# Nanobody changes against a lipocalin-like domain-containing protein

The target was a lipocalin-like domain-containing protein, possibly a single domain of it, and the binder was a nanobody (VHH).

Target sequence: MKRALLILLTISTIIYASCKKNIDGPGEIYGKWRLTETLNDPGDGSGRYEKVKGPAKYLTLDKAGRFEGDAVPELQTFKVLDSIRLEVTLTTLSKPITYYYKVTATTLVLNPPCFEGCGLKFVRQ

Starting nanobody: QLQLVESGGGLVQAGGSMRLSCAASGFTDDTPVGWHRQAPGKQRELVAKIYSEYTDYDDSVKGRFTISRDNTKNTVYLQMNSLKVEDTAVYYCAAIEYVDGDRERYWGQGTQVTVSS

Computed backbone of the complex, before any changes:
């Protein structure tokens, strides 16, 4: 009876974890993210994502609308405008600008409004 | 779709100046815009770009060309100074718009710039 109950609990935990990992739909933008890929474009629109090299770099978005971390150090604050847009402030600009974003339970993509296309891909930590 | 209207091209003497305009009713301060040119028998090349306060230029035009934006007129300009015969091309503006989360690039019809010696 006790062994059967423990087996049922462990099976339920495994099923729950698998279902949660397989549900990669819309996610929450807040949390800690590791930079994994950047979009590299030589200026002609042919850019592709490439894996980052070197020590791991991180970006944290908190519920107060602040950026932290070393992945994109110029990012200061954000406001979620809707399901695809952030209003962000940067240390290098006098006005806010719009970043585009896609977020799932496990991934974050940020697209600054560069002409050639800029992209940053992250995985949730 | 975003529709871009270029104007301001024509014939100019080497060493002269010319200003191109790119207008669209859908421009905002954040709309990325680029000026490209295509000379006869050459590939189209990006010569200047602007988004928000950032500008950048191809090395061949740095110090001679200036891209700017007038938000009150929904217009992006390319001021071309110290023009050379090598600057002869059809000039195109292009803009980026996000439509349903997808990044879309829109092109104007082009305006001819001819620099005579």

The site comprised target strand residues I97, T98, Y100 and N111, with loop residues I84, T92 to P96 and P113 to G117. Numbering ran sequentially along each chain, not by an antibody scheme. All structures and binding effects were computed rather than measured, and could be mistaken. Each mutant was built on the template, the best design up to that point.

## 1. Y51F, A94L, R103N

In the binder, CDR2 Y51 lay against target P113 and C114, CDR3 A94 touched target F115, and CDR3 R103 hydrogen-bonded to the backbone of C114 and F115. Relative to the template, the changes were predicted to be detrimental to binding. No reliable pose emerged. Lost hydrogen bonds or crowding at F115 were possible causes, but the changes could not be separated.

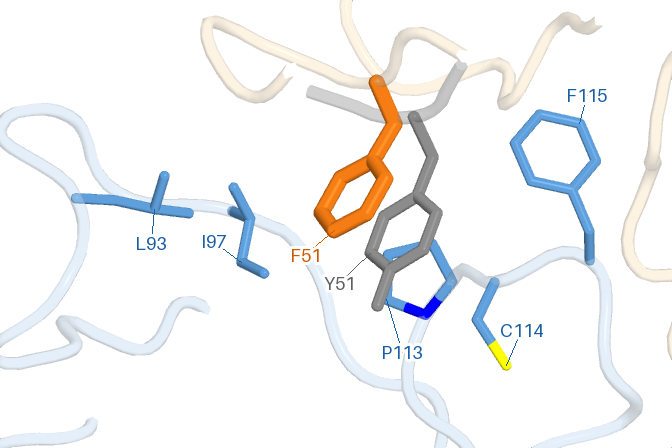
Y51F beside target L93, I97 and P113 to F115, with the old side chain gray, the new one orange and target residues blue. The close-ups each come from a single predicted structure, whose polar contacts are dashed; the discussion ignores those that don't recur across predictions.

## 2. G34V

CDR1 G34 only grazed target F115. If tested, G34V was expected to come out behind the template. Its placement on the target was uncertain, perhaps because branched valine needed space that glycine had left open.

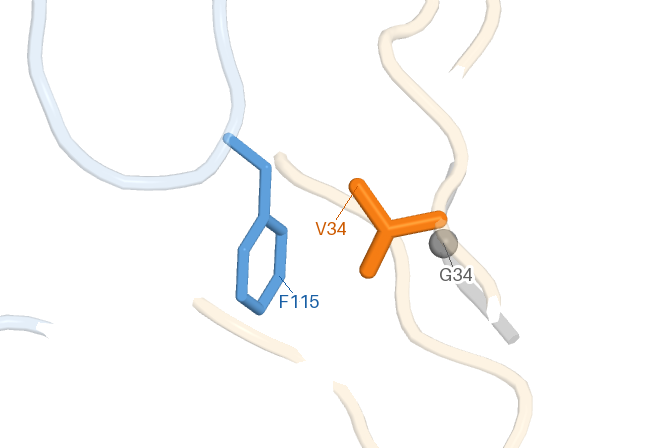
G34V beside target F115.

## 3. A94F, G101D

In CDR3, A94 touched target F115, and G101 brushed target I84 and K102. With both changes, predicted binding was far poorer. The complex could not be modelled confidently. A ring replacing alanine's methyl may have obstructed F115, though the new aspartate could also have contributed.

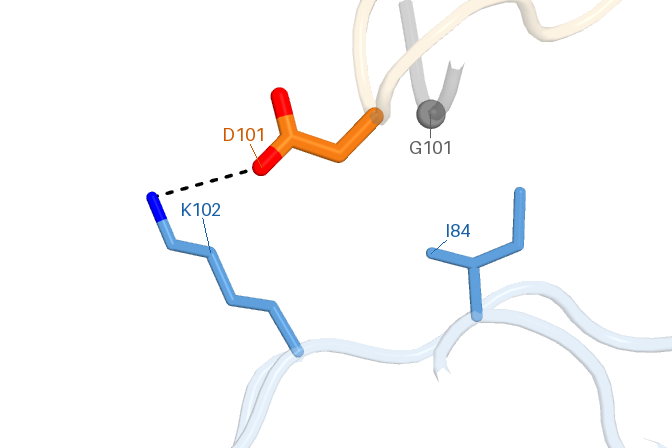
G101D beside target I84 and K102.

## 4. Y54I, Y98W

CDR2 Y54 hydrogen-bonded to target T92 and touched L93, while CDR3 Y98 rested on target Y100. This mutant was a keeper, predicted to bind better, and became the template. I54 lost the hydrogen bond but kept L93, and W98 reached target N111 as well as Y100. The broader indole plausibly covered more surface, although neither change was tried alone.

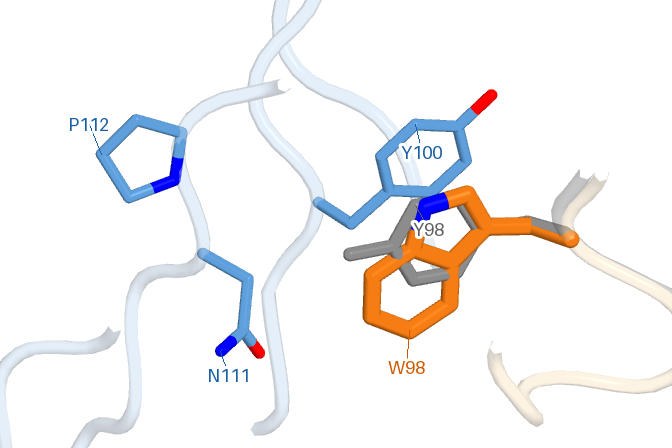
Y98W beside target Y100, N111 and P112.

## 5. R105W

CDR3 R105 lay against target F115 and hydrogen-bonded to its backbone. R105W was predicted to weaken binding relative to the template. Tryptophan touched F115 and target G43 to G45, binder H36 bonded to the G43 backbone, and binder D102 formed a salt bridge with target K102. However, binder residues 103 and 105 both lost their bonds to the F115 backbone, which apparently outweighed those additions.

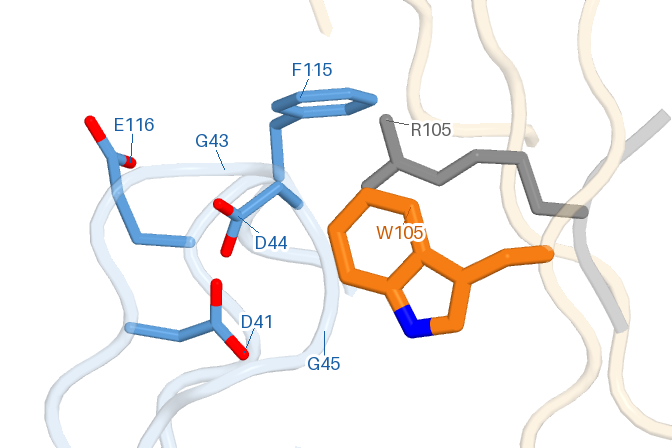
R105W beside target D41, G43 to G45, F115 and E116.

## 6. D30S, Y51K

CDR1 D30 hydrogen-bonded to the side chain and backbone of target T98, and CDR2 Y51 touched target P113 and C114. In a test, this pair was expected to fall far behind the template. No dependable pose was found. Serine may have been too short to hold T98, or lysine's charge unsuited to a nonpolar patch.

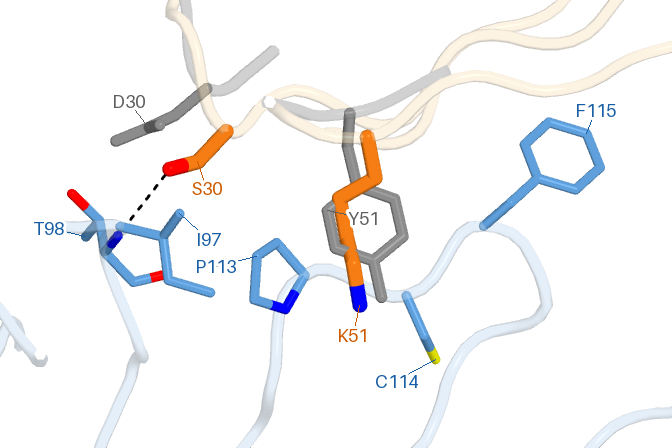
D30S and Y51K beside target I97, T98 and P113 to F115.

## 7. R105N

CDR3 R105 held target F115 through both packing and a backbone hydrogen bond. With asparagine there, modelled binding was far poorer. N105 made no lasting contact, binder K49 left F115, and binder R103 lost its bond to target C114. The short amide probably could not reach the loop, loosening neighboring contacts too.

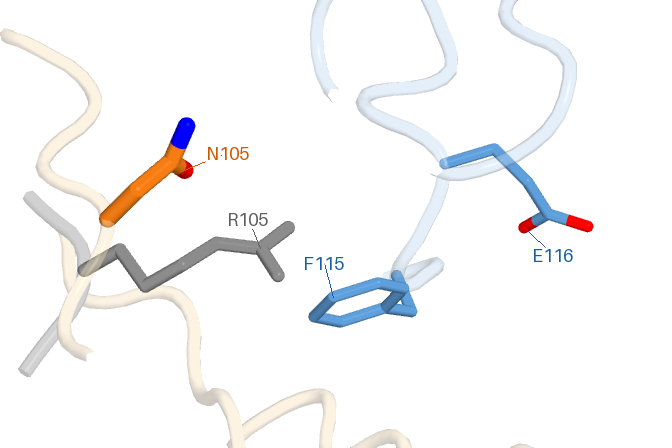
R105N beside target F115 and E116.

## 8. A94W

The methyl of CDR3 A94 sat against target F115. The A94W mutant was dropped, with far worse predicted binding. It gave no trustworthy pose, like the earlier mutants carrying leucine or phenylalanine here. Made alone, this change suggested that position 94 had little room for bulk.

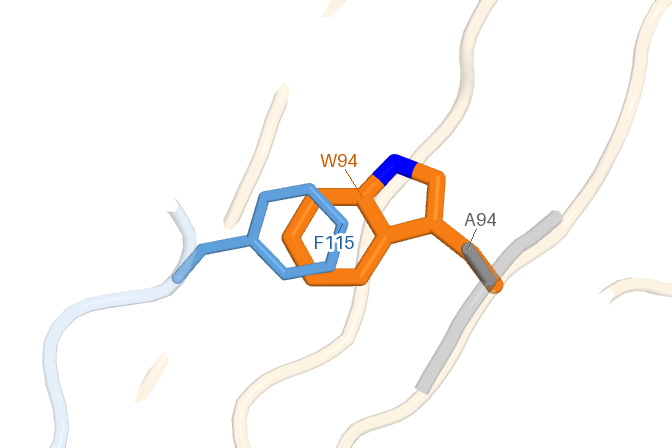
A94W, laid onto the earlier design's pose, beside target F115.

## 9. Y51V

CDR2 Y51 leaned on target P113 and C114. Relative to the template, Y51V was predicted to benefit binding, and it was carried forward. Valine kept only P113, and binder E53 lost its contact with target K95. The contacts did not explain the gain, but an aromatic ring appeared unnecessary here.

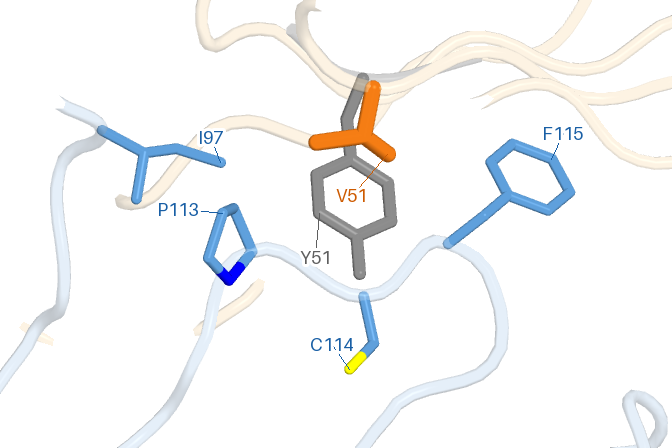
Y51V beside target I97 and P113 to F115.

## 10. D29Y, S52A, D100G

CDR1 D29 skimmed target K95, CDR2 S52 touched target I97, and CDR3 D100 had no steady partner. If tested, this mutant was expected to finish ahead of the template, which it replaced. Y29 lay against K95 and I97, A52 met target L93, and G100 grazed target I84. Added nonpolar packing was a plausible reason, though this mutant could not single out a change.

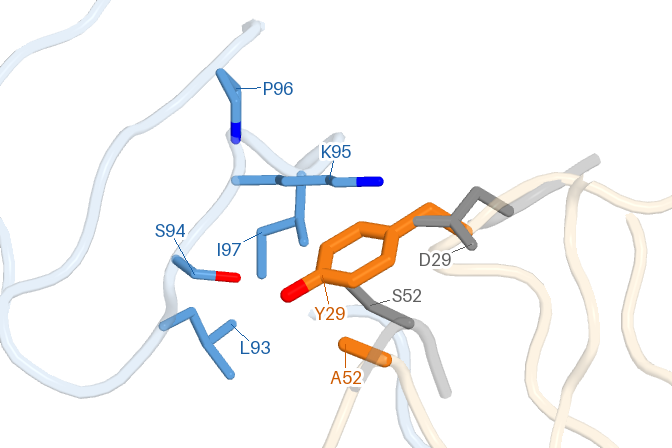
D29Y and S52A beside target L93 to I97.

## 11. P32V, G34S, G101V

CDR1 P32 fitted against target P113, C114 and F115. Nearby G34 brushed F115, and CDR3 G101 brushed target I84. With these changes, computed binding was much poorer. V32 lost C114, and neither S34 nor V101 held a contact. Binder R103 gained a bond to the target E116 backbone, but binder A94 left F115 and R105 lost its hydrogen bond there. The fit around that loop had probably shifted.

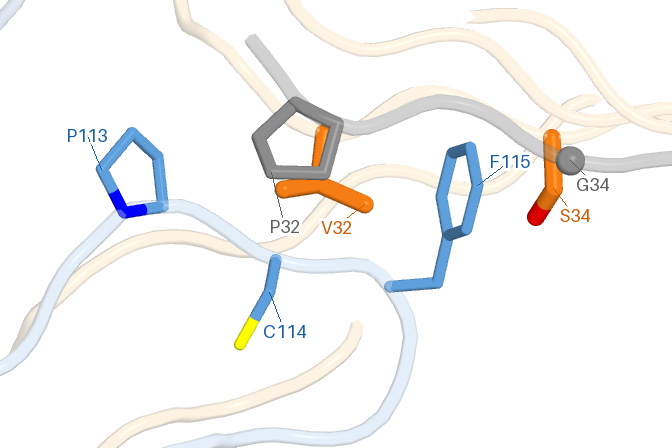
P32V and G34S beside target P113, C114 and F115.

## 12. G34L, W98E

CDR1 G34 scarcely reached target F115, while CDR3 W98 covered target Y100 and N111. This mutant was dropped, being predicted to bind far worse. L34 pressed on F115, and E98 kept only Y100. Despite new contacts from binder D30, V51 and R103, framework H36 and L46 lost F115, and binder K49 stopped packing against target E116. Leucine may have displaced the loop, and glutamate may have been a poor substitute for the indole.

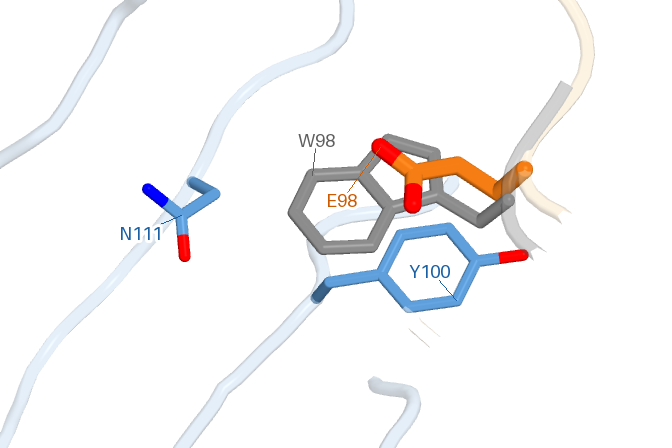
W98E beside target Y100 and N111.

## 13. G100D

CDR3 G100 made a glancing contact with target I84. Restoring aspartate was predicted to be neutral for binding, and the template kept glycine. D100 had no stable contact, suggesting that the gain in mutant 10 came from D29Y, S52A or both.

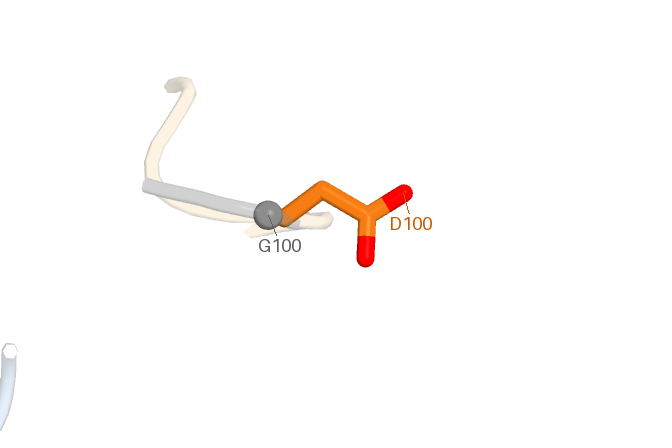
G100D, with no target residue close enough to draw.

## 14. Y29T, R105H

CDR1 Y29 rested on target K95 and I97, and CDR3 R105 both touched and hydrogen-bonded to target F115. If tested, the pair was expected to trail the template by a wide margin. T29 lost steady contact, H105 only grazed F115, and binder A52 left target L93. Shorter side chains probably weakened both patches, in unknown proportion.

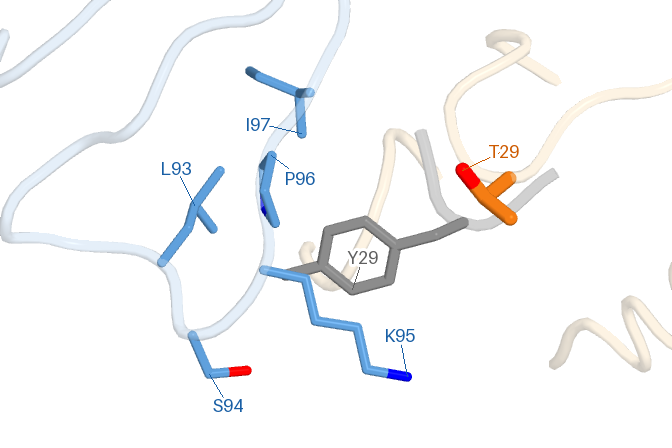
Y29T beside target L93 to I97.

## 15. Y29D, I54Y

Both changes restored starting residues, where CDR1 Y29 had touched target K95 and I97 and CDR2 I54 had touched target L93. With these reversions, predicted binding was poorer. D29 hardly reached K95, Y54 found no steady partner, and binder A52 lost L93. Reduced nonpolar packing along this stretch was the likely cost.

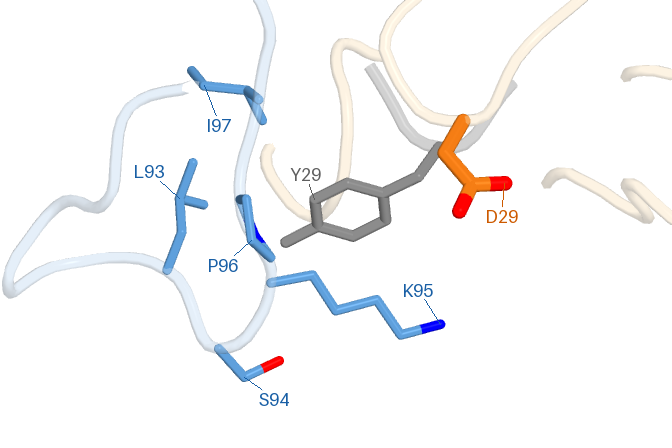
Y29D beside target L93 to I97.

## 16. Y29D, I54K, W98Y

Across the three CDRs, Y29 contacted target K95 and I97, I54 met target L93, and W98 spanned target Y100 and N111. The mutant was dropped, with far weaker modelled binding. D29 held no contact, K54 still touched L93, and Y98 lost N111. The packing losses may have added up, possibly worsened by a charge beside leucine.

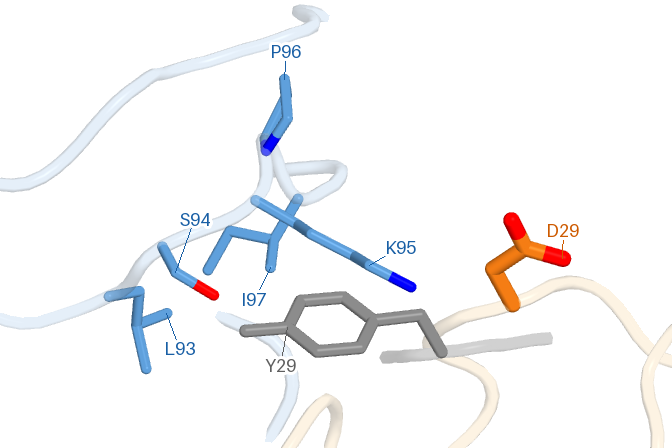
Y29D beside target L93 to I97.

## 17. G34I

CDR1 G34 lay just within reach of target F115. Relative to the template, G34I was predicted to be strongly detrimental to binding. Isoleucine contacted F115 directly, but binder L46 lost F115 and binder K49 lost its packing against target E116. Consistent with the valine, serine and leucine mutants, a side chain here seemed to disturb how F115 sat in the binder.

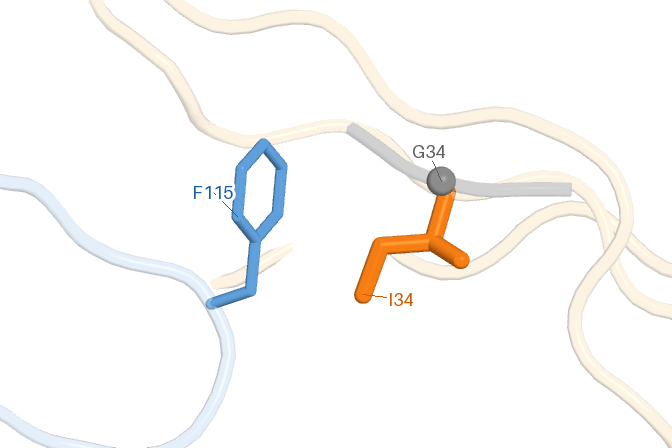
G34I beside target F115.

## The final design and what the predictions favored

The best design was mutant 10, carrying D29Y, Y51V, S52A, Y54I, Y98W and D100G. It was predicted to bind far better than the starting nanobody, with a confidently modelled interface.

Final sequence: QLQLVESGGGLVQAGGSMRLSCAASGFTYDTPVGWHRQAPGKQRELVAKIVAEITDYDDSVKGRFTISRDNTKNTVYLQMNSLKVEDTAVYYCAAIEWVGGDRERYWGQGTQVTVSS

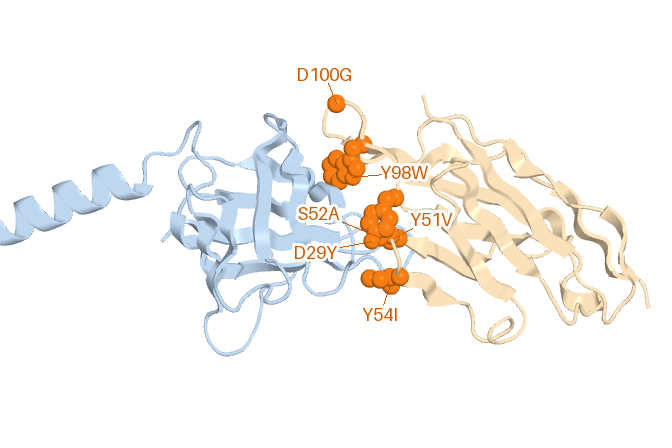
The final complex, with the target pale blue, the binder pale orange and side chains that differ from the start as orange spheres.

Above all, the predictions favored an undisturbed pocket for target F115, lined by binder P32, H36, L46, K49, A94, I96 and R105. Glycine at 34 and alanine at 94 appeared to leave the ring the room it needed. Long arginines at 103 and 105 hydrogen-bonded to the target loop's backbone, while binder K49 formed a salt bridge with target E116.

Around that pocket, the favored designs paired compact nonpolar binder residues with nonpolar target ones: V51 on P113, and A52 and I54 on L93. Binder aromatics covered broader surfaces, with Y29 on target K95 and I97, and W98 on target Y100 and N111. Of these, only V51 was tried alone. Binder D30 and E53 retained hydrogen bonds to target T98 and S94, respectively, and binder position 100 accepted glycine or aspartate.

The predictions argued against enlarging binder positions 34 or 94, replacing R105, or giving up the outer packing for short polar or charged residues. Extra contacts did not compensate when the fit around target F115 was disturbed.